The starting design was an 88-residue minibinder modelled against acyloxyacyl hydrolase from Vibrio, possibly a single domain of that protein.

Target sequence: MKNIISTFIIYFFSSSCLASTFIEIKFGGWSHHFNTKDEFNEVHEGIGLEVYSLDTNNNQVGVGYWRMKDSLNVSSDYFGLNYRYKIRINNNIEILPSVGLSYFEKGKKENGSITKHSGSSLIPSLSFNFYEKYGLDLFYVPEGSLSYSDTIFFRLSYRIIFL

Starting design: NKAEVLAKFIEVLIEAMMKLDDEEDEEDEEDDDDDYDKGGKKFFKVIEAMIKALEALQEAMSSPNDDDVTKAAERAMDILQKALESLQ

Predicted structure:
């Protein structure tokens, strides 16, 4: 499994070597669950990275890996593709509406016990970047395979550009 | 051959993040639950090490000399591995 993920990222990165490349380290992870009386873990202590290539049309296509403690306190993994469109507000601020296709392995509660399950999901998000370095990713996760209730999730990022 | 060096480094980073997952499972028998700051420091130390290693690699990859890039990548990997070992 990790060889497949690493190989895919390497192929993606190699195919975009003519364009500028950047890496964003992702970390933290905090959530708020709506319309539920259940107590879910909302401090996720996650870490991950995303690799992007740029083009002249402000489109960003990237691949990423993220791991965290999920809402059931189970170790979970996420990897997939992300598309972002860069909207530059000024020299210091970018807003990047985004959509990702993610394969996940996370906890699931069934019959009073917790097991892991896997699946795929489309995840809309909104990313902010300041000074081409500090970032914030906001996700809305509707009730479904990724979350037991409608959820807002956010995390921090740090960008490193390779010319 | 800068792309090849960066791709190899990314592979090492992913493996390190996956190994943190395994270590958390084994350290679930932590006796000192009052020490939340230590848990948080462990997490931030890994993030700091990843950033420092990538920034070192970024600086070295601005060099026209492929030997310098390879040596810098090896040093960056060593920084990351030492940081992970310090968490054990």
């Amino acid at each position: 499994m990790k060889n497949i993920i690493s190989t895919f990222i390497i192929y993606f990165f190699s195919s975009s070597c003519l364009a500028s490349t950047f890496i964003e380290i992702k970390f933290g992870g905090w959530s708020h669950h709506f319309n539920t009386k259940d107590e879910f873990n909302e401090v996720h202590e996650g870490i991950g990275l995303e690799v992007y290539s740029l083009d002249t049309n402000n489109n960003q296509v990237g691949v990423g890996y993220w791991r965290m403690k999920d809402s059931l306190n189970v170790s979970s993994d996420y990897f997939g593709l992300n598309y972002r469109y860069k909207i530059r507000i000024n020299n210091n601020i970018e807003i990047l509406p985004s959509v990702g296709l993610s394969y996940f392995e996370k906890g699931k509660k069934e019959n009073g016990s917790i097991t892991k399950h896997s699946g795929s999901s489309l995840i809309p998000s909104l990313s902010f970047n300041f000074y081409e370095k500090y970032g914030l990713d906001l996700f809305y996760v509707p009730e479904g395979s990724l979350s037991y209730s409608d959820t807002i999730f956010f995390r921090l990022s740090y960008r490193i550009i390779f010319l | 051959n800068k792309a090849e060096v960066l791709a190899k480094f990314i592979e090492v980073l992913i493996e390190a993040m996956m190994k943190l997952d395994d270590e958390e499972d084994e350290e679930d028998e932590e006796d000192d639950d009052d020490d939340y700051d230590k848990g948080g420091k462990k997490f931030f130390k890994v993030i700091e090490a990843m950033i420092k290693a990538l920034e070192a690699l970024q600086e070295a990859m601005s060099s026209p000399n492929d030997d310098d890039v390879t040596k810098a990548a090896e040093r960056a990997m060593d920084i990351l591995q030492k940081a992970l070992e310090s968490l054990q």

Two binder helices lay across a largely hydrophobic surface. The first set Leu6, Ile10, Leu13, Ile14, Met17 and Met18 against the target's N-terminal helix and neighbouring strands, while its Asp21 and Glu24 formed salt bridges with target Arg67. The second ran along the strands, from binder Phe43 beside target Gly28 to binder Met61 on target Phe162. All structures and binding effects described here were computed, not measured.

The first step changed binder Met18 to Trp and Gln58 to Phe, and the variant was predicted to bind far worse. Met18 had rested on target Lys2 and Tyr65, and Gln58 had hydrogen-bonded to the backbone of target Ile161. No reliable placement emerged, leaving the effect of each ring unknown.

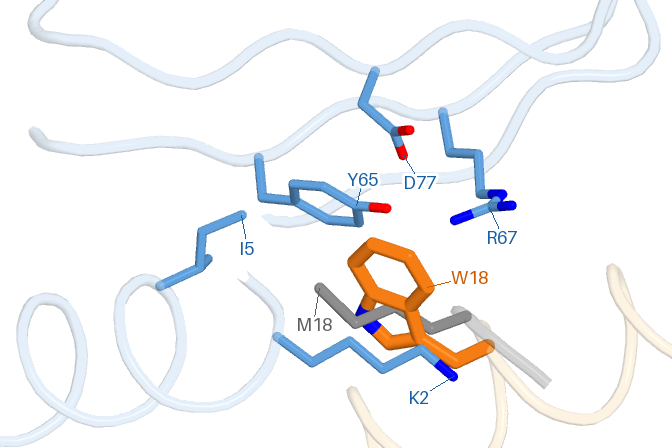
Met18 to Trp near target Lys2 and Tyr65, with the old side chain gray, the new one orange and target residues blue. Each close-up shows one of several predicted models, with close polar atoms joined by dashes; the text goes by what most predictions agree on, which may be fewer bonds.

Pairing Ala3 to Val with Gln58 to Phe was predicted to weaken binding sharply, again without a dependable pose. Ala3 had only grazed target Phe13. Suspicion fell on the shared mutation, since phenylalanine cannot make glutamine's side-chain hydrogen bond, although it was never tested alone.

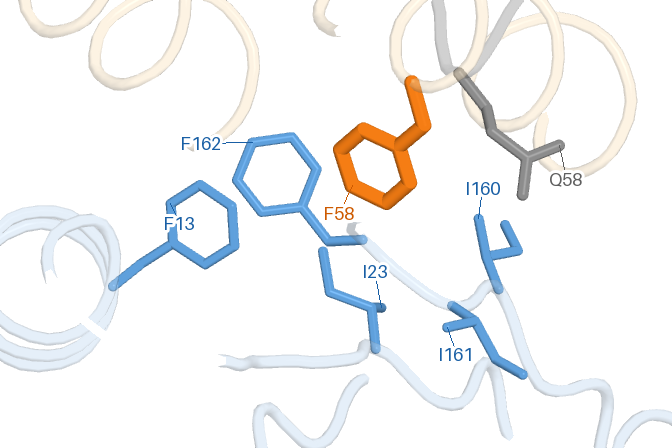
Gln58 to Phe near target Ile160, Ile161 and Phe162.

With Leu6 to Phe and Glu11 to Lys, the complex was expected to form less readily. Leu6 had sat against target Phe13 and Phe162, and Glu11 against target Ser6. A ring may have crowded the former site, but the variant's position was too uncertain to tell.

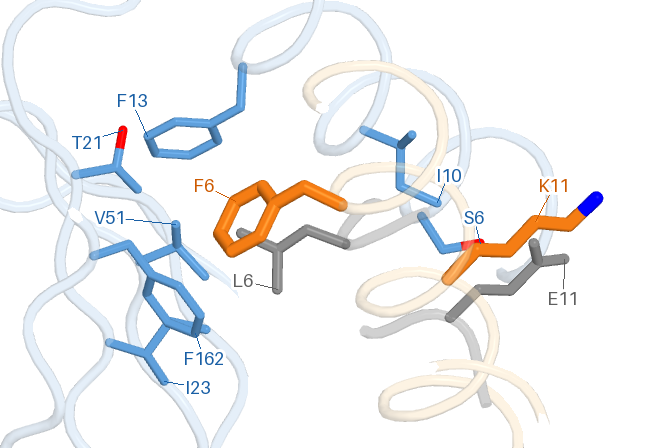
Leu6 to Phe and Glu11 to Lys near target Ser6, Phe13 and Phe162.

After Ala3 to Gln and Glu11 to Leu, predicted binding was stronger. Gln3 only brushed the target, whereas Leu11 kept the contact with target Ser6 and added target Ile9 and Ile10. Nearby, binder Ile14 gained target Ile5. Replacing a charge with a hydrophobic group plausibly suited this isoleucine-rich helix, though the mutations were not separated. Both were carried into the working design.

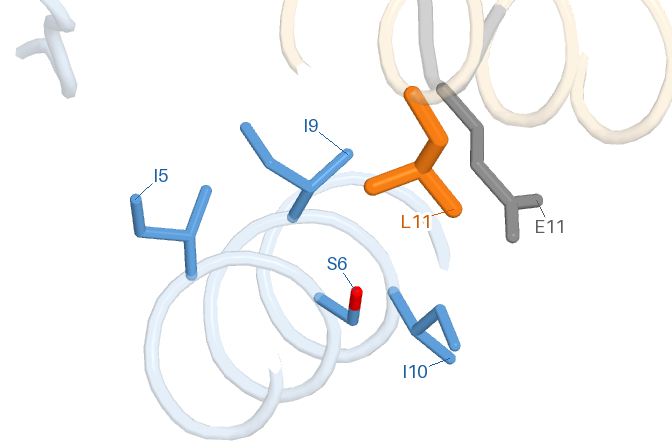
Glu11 to Leu beside target Ile5, Ser6, Ile9 and Ile10.

Ile51 to Trp with Leu57 to Phe left the modelled interface much less stable. Ile51 had lain on target Ile25 and Tyr158, and Leu57 on target Phe162. The larger aromatics may not have fitted against the strands, though no trustworthy structure was obtained to show this.

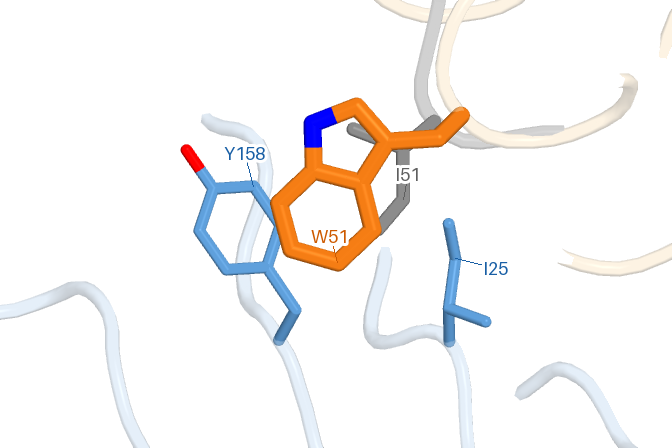
Ile51 to Trp near target Ile25 and Tyr158.

The variant carrying Met18 to Leu and Val46 to Ile was predicted to bind worse. Ile46 touched target Ile47 just as valine had. Leu18 kept target Lys2 and Tyr65 but lost Ile5, and the backbone of binder Met17 lost its hydrogen bond to target Arg67. Methionine's long, unbranched chain may have fitted here better.

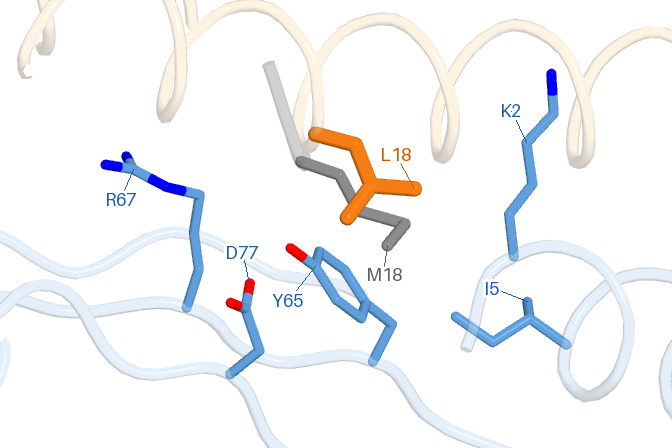
Met18 to Leu among target Lys2, Ile5, Tyr65 and Arg67.

Leu6 to Thr with Asp21 to Lys was predicted to weaken binding greatly, and the binder could not be placed with confidence. Threonine offered less hydrophobic surface to target Phe13 and Phe162. Lysine put a positive charge where aspartate had paired with target Arg67 and hydrogen-bonded to target Ser75. Either could have been costly.

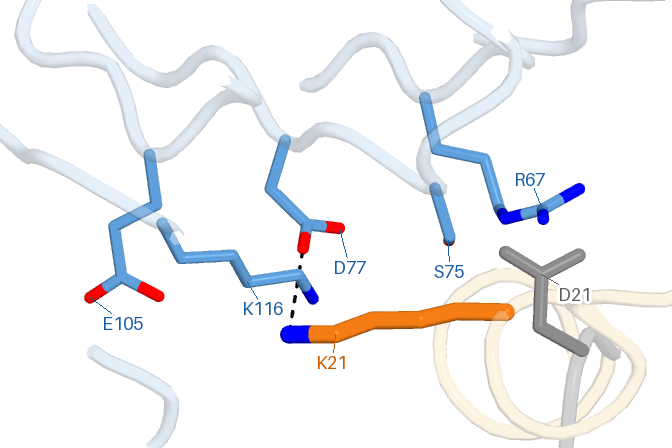
Asp21 to Lys near target Arg67, Ser75 and Asp77.

Following Gln3 to Glu and Met18 to Phe, the complex was expected to form far less readily. Glu3 settled against target Leu18, and Phe18 added target Met1 to methionine's contacts. However, binder Ile14 lost target Tyr65, and binder Met17 and Leu20 lost their hydrogen bond and packing, respectively, with target Arg67. The ring may have displaced its neighbours.

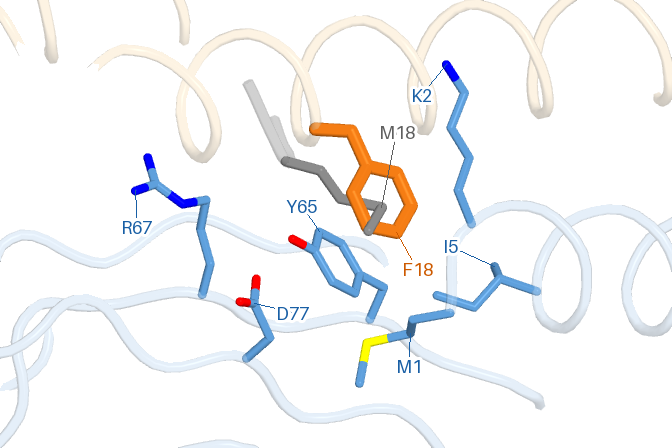
Met18 to Phe near target Met1, Lys2, Ile5 and Tyr65.

Computed binding after Leu6 to Ile and Leu13 to Glu was much weaker, with no well-defined pose. Leu13 had covered target Leu49, a poor partner for a carboxylate. Isoleucine also moved the side-chain branch at position 6, possibly disturbing the fit against target Phe13, Thr21 and Phe162.

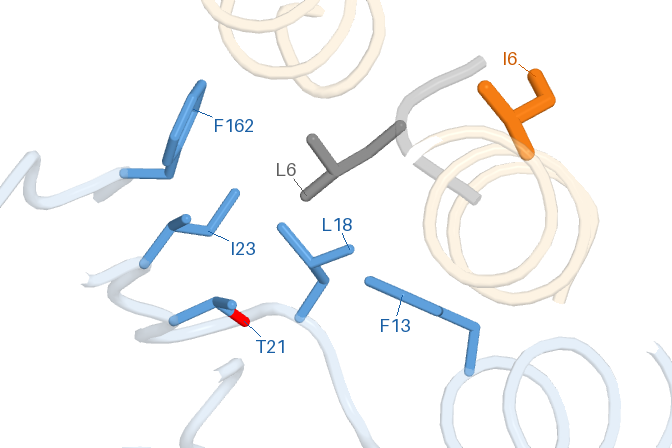
Leu6 to Ile near target Phe13, Thr21 and Phe162, with the variant laid onto the earlier design's pose.

The interface after Ala7 to Phe and Ile14 to Glu was predicted to be far less stable, and its geometry was unresolved. Ala7 had met target Phe13, perhaps with little room for a ring. Ile14 had nestled among target Ile5, Ile9 and Tyr65, where burying a charge would probably be unfavorable.

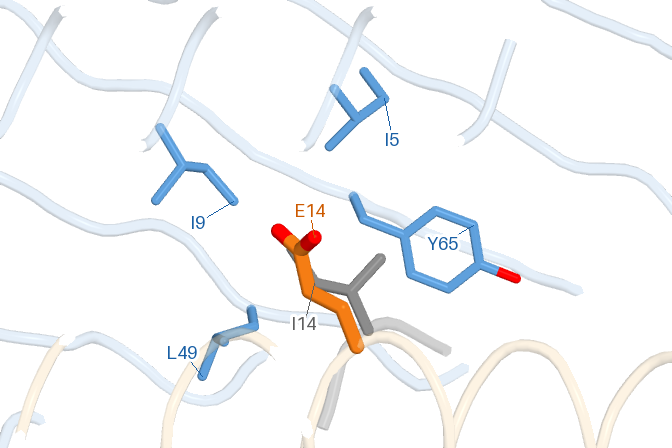
Ile14 to Glu near target Ile5, Ile9, Leu49 and Tyr65.

Leu11 to Met with Leu57 to Glu gave a variant predicted to bind much worse. Met11 retained target Ser6, Ile9 and Ile10, and Glu57 remained on target Phe162. The contacts alone did not explain the drop, but an acid pressed against an aromatic ring was a plausible liability.

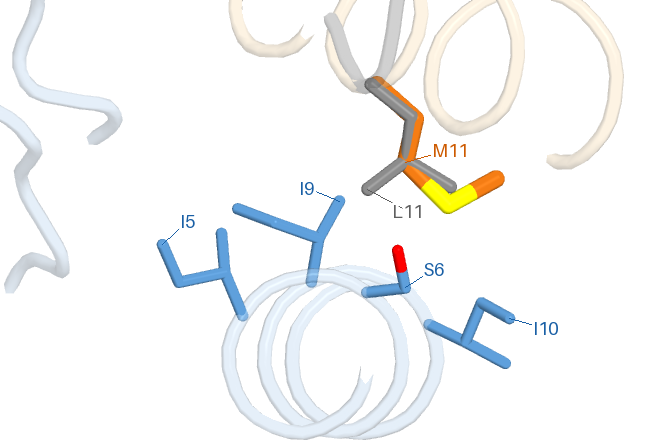
Leu11 to Met beside target Ser6, Ile9 and Ile10.

Ile51 to Tyr with Leu54 to Ile was predicted to weaken binding severely, leaving no credible arrangement of the complex. Like tryptophan earlier, tyrosine may have been too bulky over target Ile25 and Tyr158. Isoleucine could also have spoiled the fit of Leu54 among target Ile23, Ile25 and Ile160.

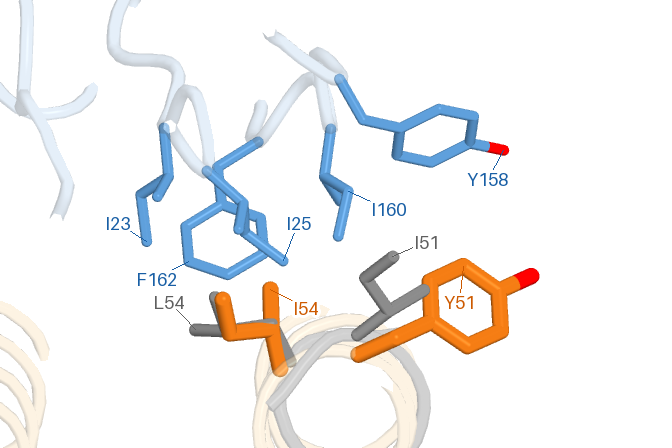
Leu54 to Ile and Ile51 to Tyr near target Ile23, Ile25, Tyr158 and Ile160.

With binder Ile47 to Val and Ala60 to Gly, the complex was expected to form far more readily. Val47 kept target Phe27 and Ile47, while position 60 made no persistent contact before or after. Binder Leu6 gained target Ile23 and binder Leu54 gained target Phe162, although binder Leu20 slipped off target Arg67. The smaller residues may have let the helices seat more closely, but neither could be credited alone. Both joined the working design.

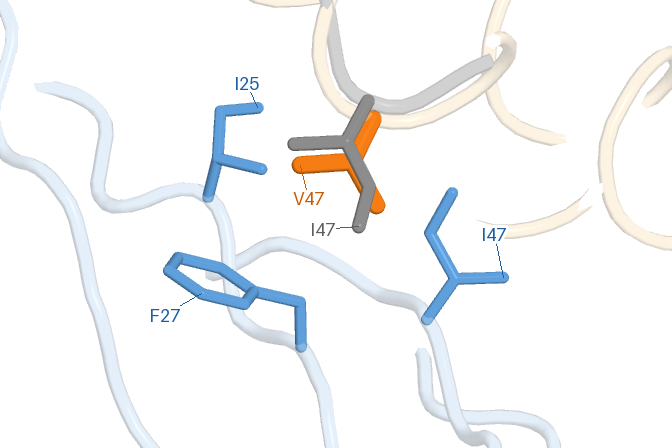
Binder Ile47 to Val beside target Ile25, Phe27 and Ile47.

Predicted binding after Leu11 to Arg and Leu20 to Phe was weaker. Arg11 touched target Ile10 in place of Ser6 and Ile9, and Phe20 lost even leucine's marginal contacts. Together with the earlier lysine variant, this suggested that a positive charge at position 11 suited the target helix poorly.

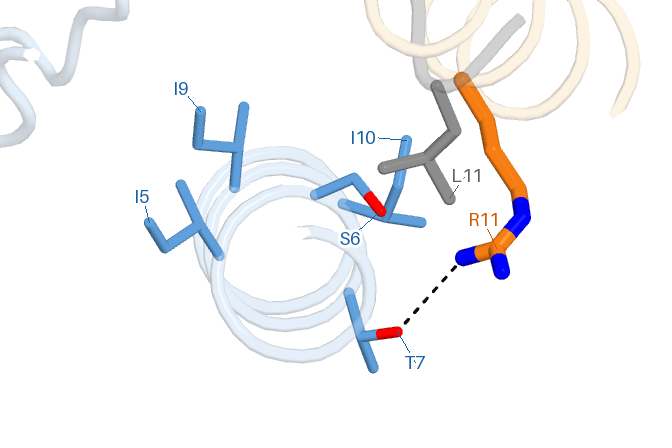
Leu11 to Arg near target Ser6, Ile9 and Ile10.

Glu15 to Asp with Phe43 to Tyr left the modelled interface about as stable as before. Asp15 preserved the salt bridge with target Lys2. Tyr43 hydrogen-bonded to the backbones of target Gly28 and Gly46 but gave up packing on target Phe27 and Ile47, apparently an even exchange. The working design was unchanged.

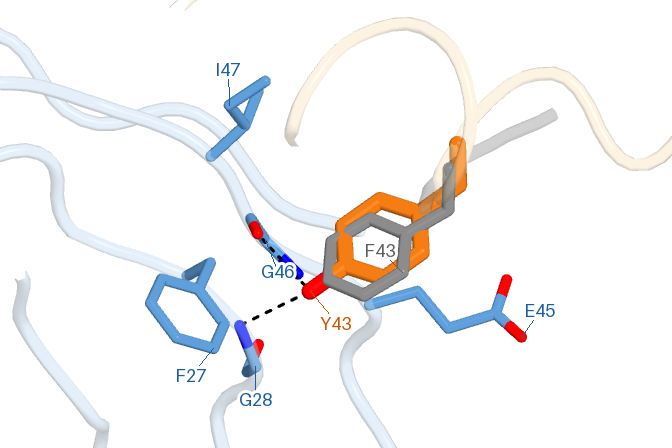
Phe43 to Tyr near target Phe27, Gly28, Glu45 and Gly46.

The variant with Leu13 to Tyr and Ile14 to Val was predicted to bind far worse. Tyr13 lay on target Ile25 instead of Leu49, and Val14 kept target Tyr65 but lost Ile5 and Ile9. Binder Leu6, Val46 and Met50 also lost contacts, suggesting a disturbance across both helices.

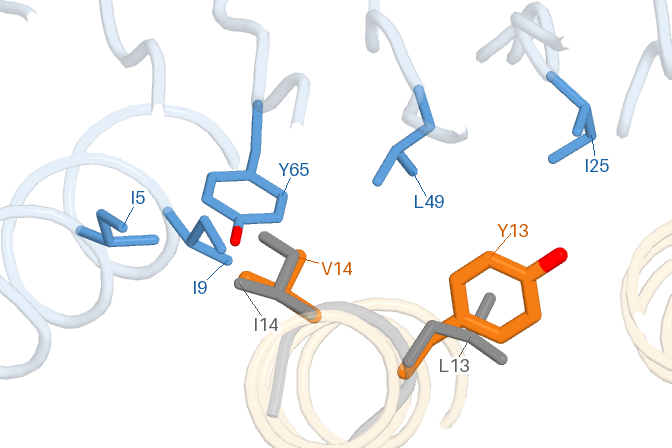
Ile14 to Val and Leu13 to Tyr near target Ile5, Ile9, Ile25, Leu49 and Tyr65.

Binder Ile10 to Val with Phe43 to Tyr was predicted to leave binding essentially unchanged, and neither mutation was retained. Val10 kept target Leu49 and exchanged Ile23 for Ile9, Phe13 and Val51, while Tyr43 repeated its backbone hydrogen bonds. The smaller aliphatic residue seemed able to find alternative hydrophobic partners.

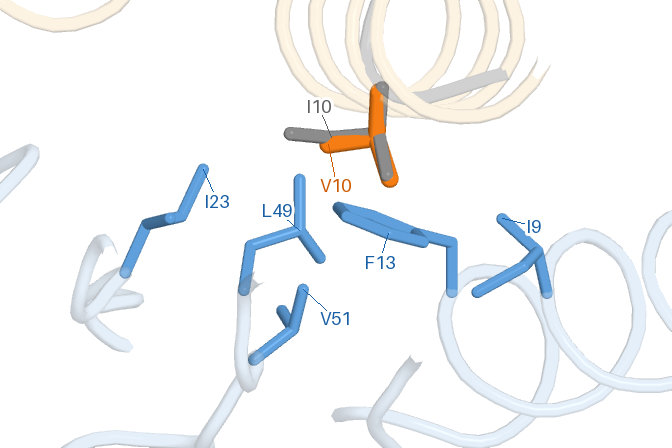
Binder Ile10 to Val among target Ile9, Phe13, Ile23, Leu49 and Val51.

After Met18 to Val and Asp21 to Glu, the complex was expected to form less readily. Val18 still touched target Lys2 and Tyr65. Glu21 paired with target Lys116 instead of Arg67 and lost the hydrogen bond to target Ser75, which binder Asp25 took up. Aspartate's shorter reach may have matched this site better.

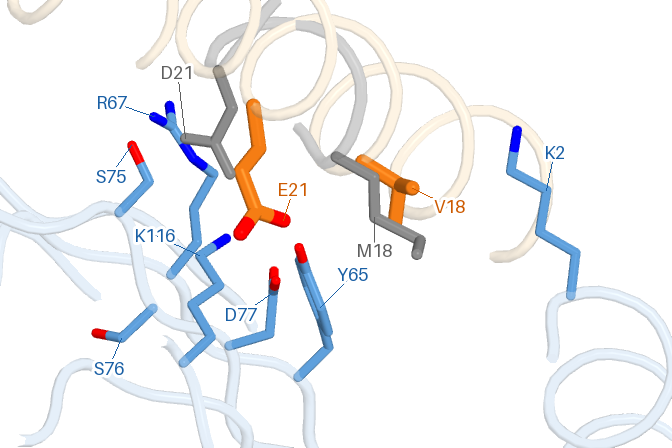
Asp21 to Glu and Met18 to Val near target Tyr65, Arg67, Ser75 and Lys116.

The best design overall carried Ala3 to Gln, Glu11 to Leu, Ile47 to Val and Ala60 to Gly. It had a confidently modelled interface and was predicted to bind far better than the starting design.

Final design: NKQEVLAKFILVLIEAMMKLDDEEDEEDEEDDDDDYDKGGKKFFKVVEAMIKALEALQEGMSSPNDDDVTKAAERAMDILQKALESLQ

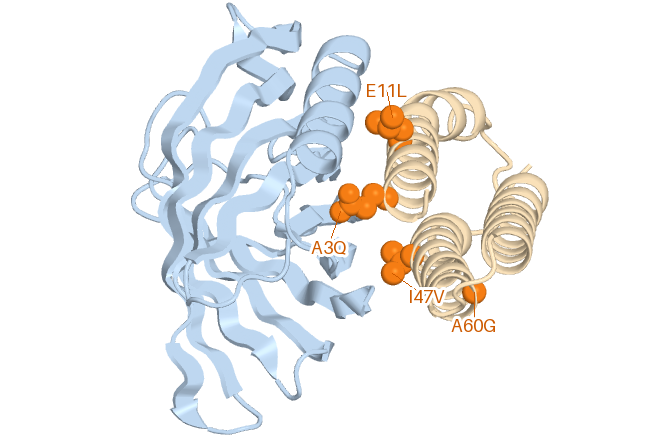
The final complex, with the target pale blue, the binder pale orange and side chains that differ from the start as orange spheres.

The predictions favored moderately sized hydrophobic side chains across this target, although paired mutations left individual preferences tentative. On the binder's first helix, these were Leu6 against target Phe13 and Phe162, Ile or Val10 and Leu13 over target Leu49, Leu11 and Ile14 along the target helix, and Met17 and Met18 at target Tyr65. On the second, they were Val47, Met50, Ile51, Leu54, Leu57 and Met61 along the strands, with either Phe or Tyr at position 43.

The favored polar anchors were an acid at binder position 15 for target Lys2, Asp21 and Glu24 for target Arg67, Glu55 for target Tyr158, and Gln58 for the backbone of target Ile161. The predictions argued against charges at binder positions 11, 13, 14 and 57, new aromatic rings at 6, 7, 13, 18, 51, 57 and 58, and even conservative replacements of Leu6, Met18 or Asp21.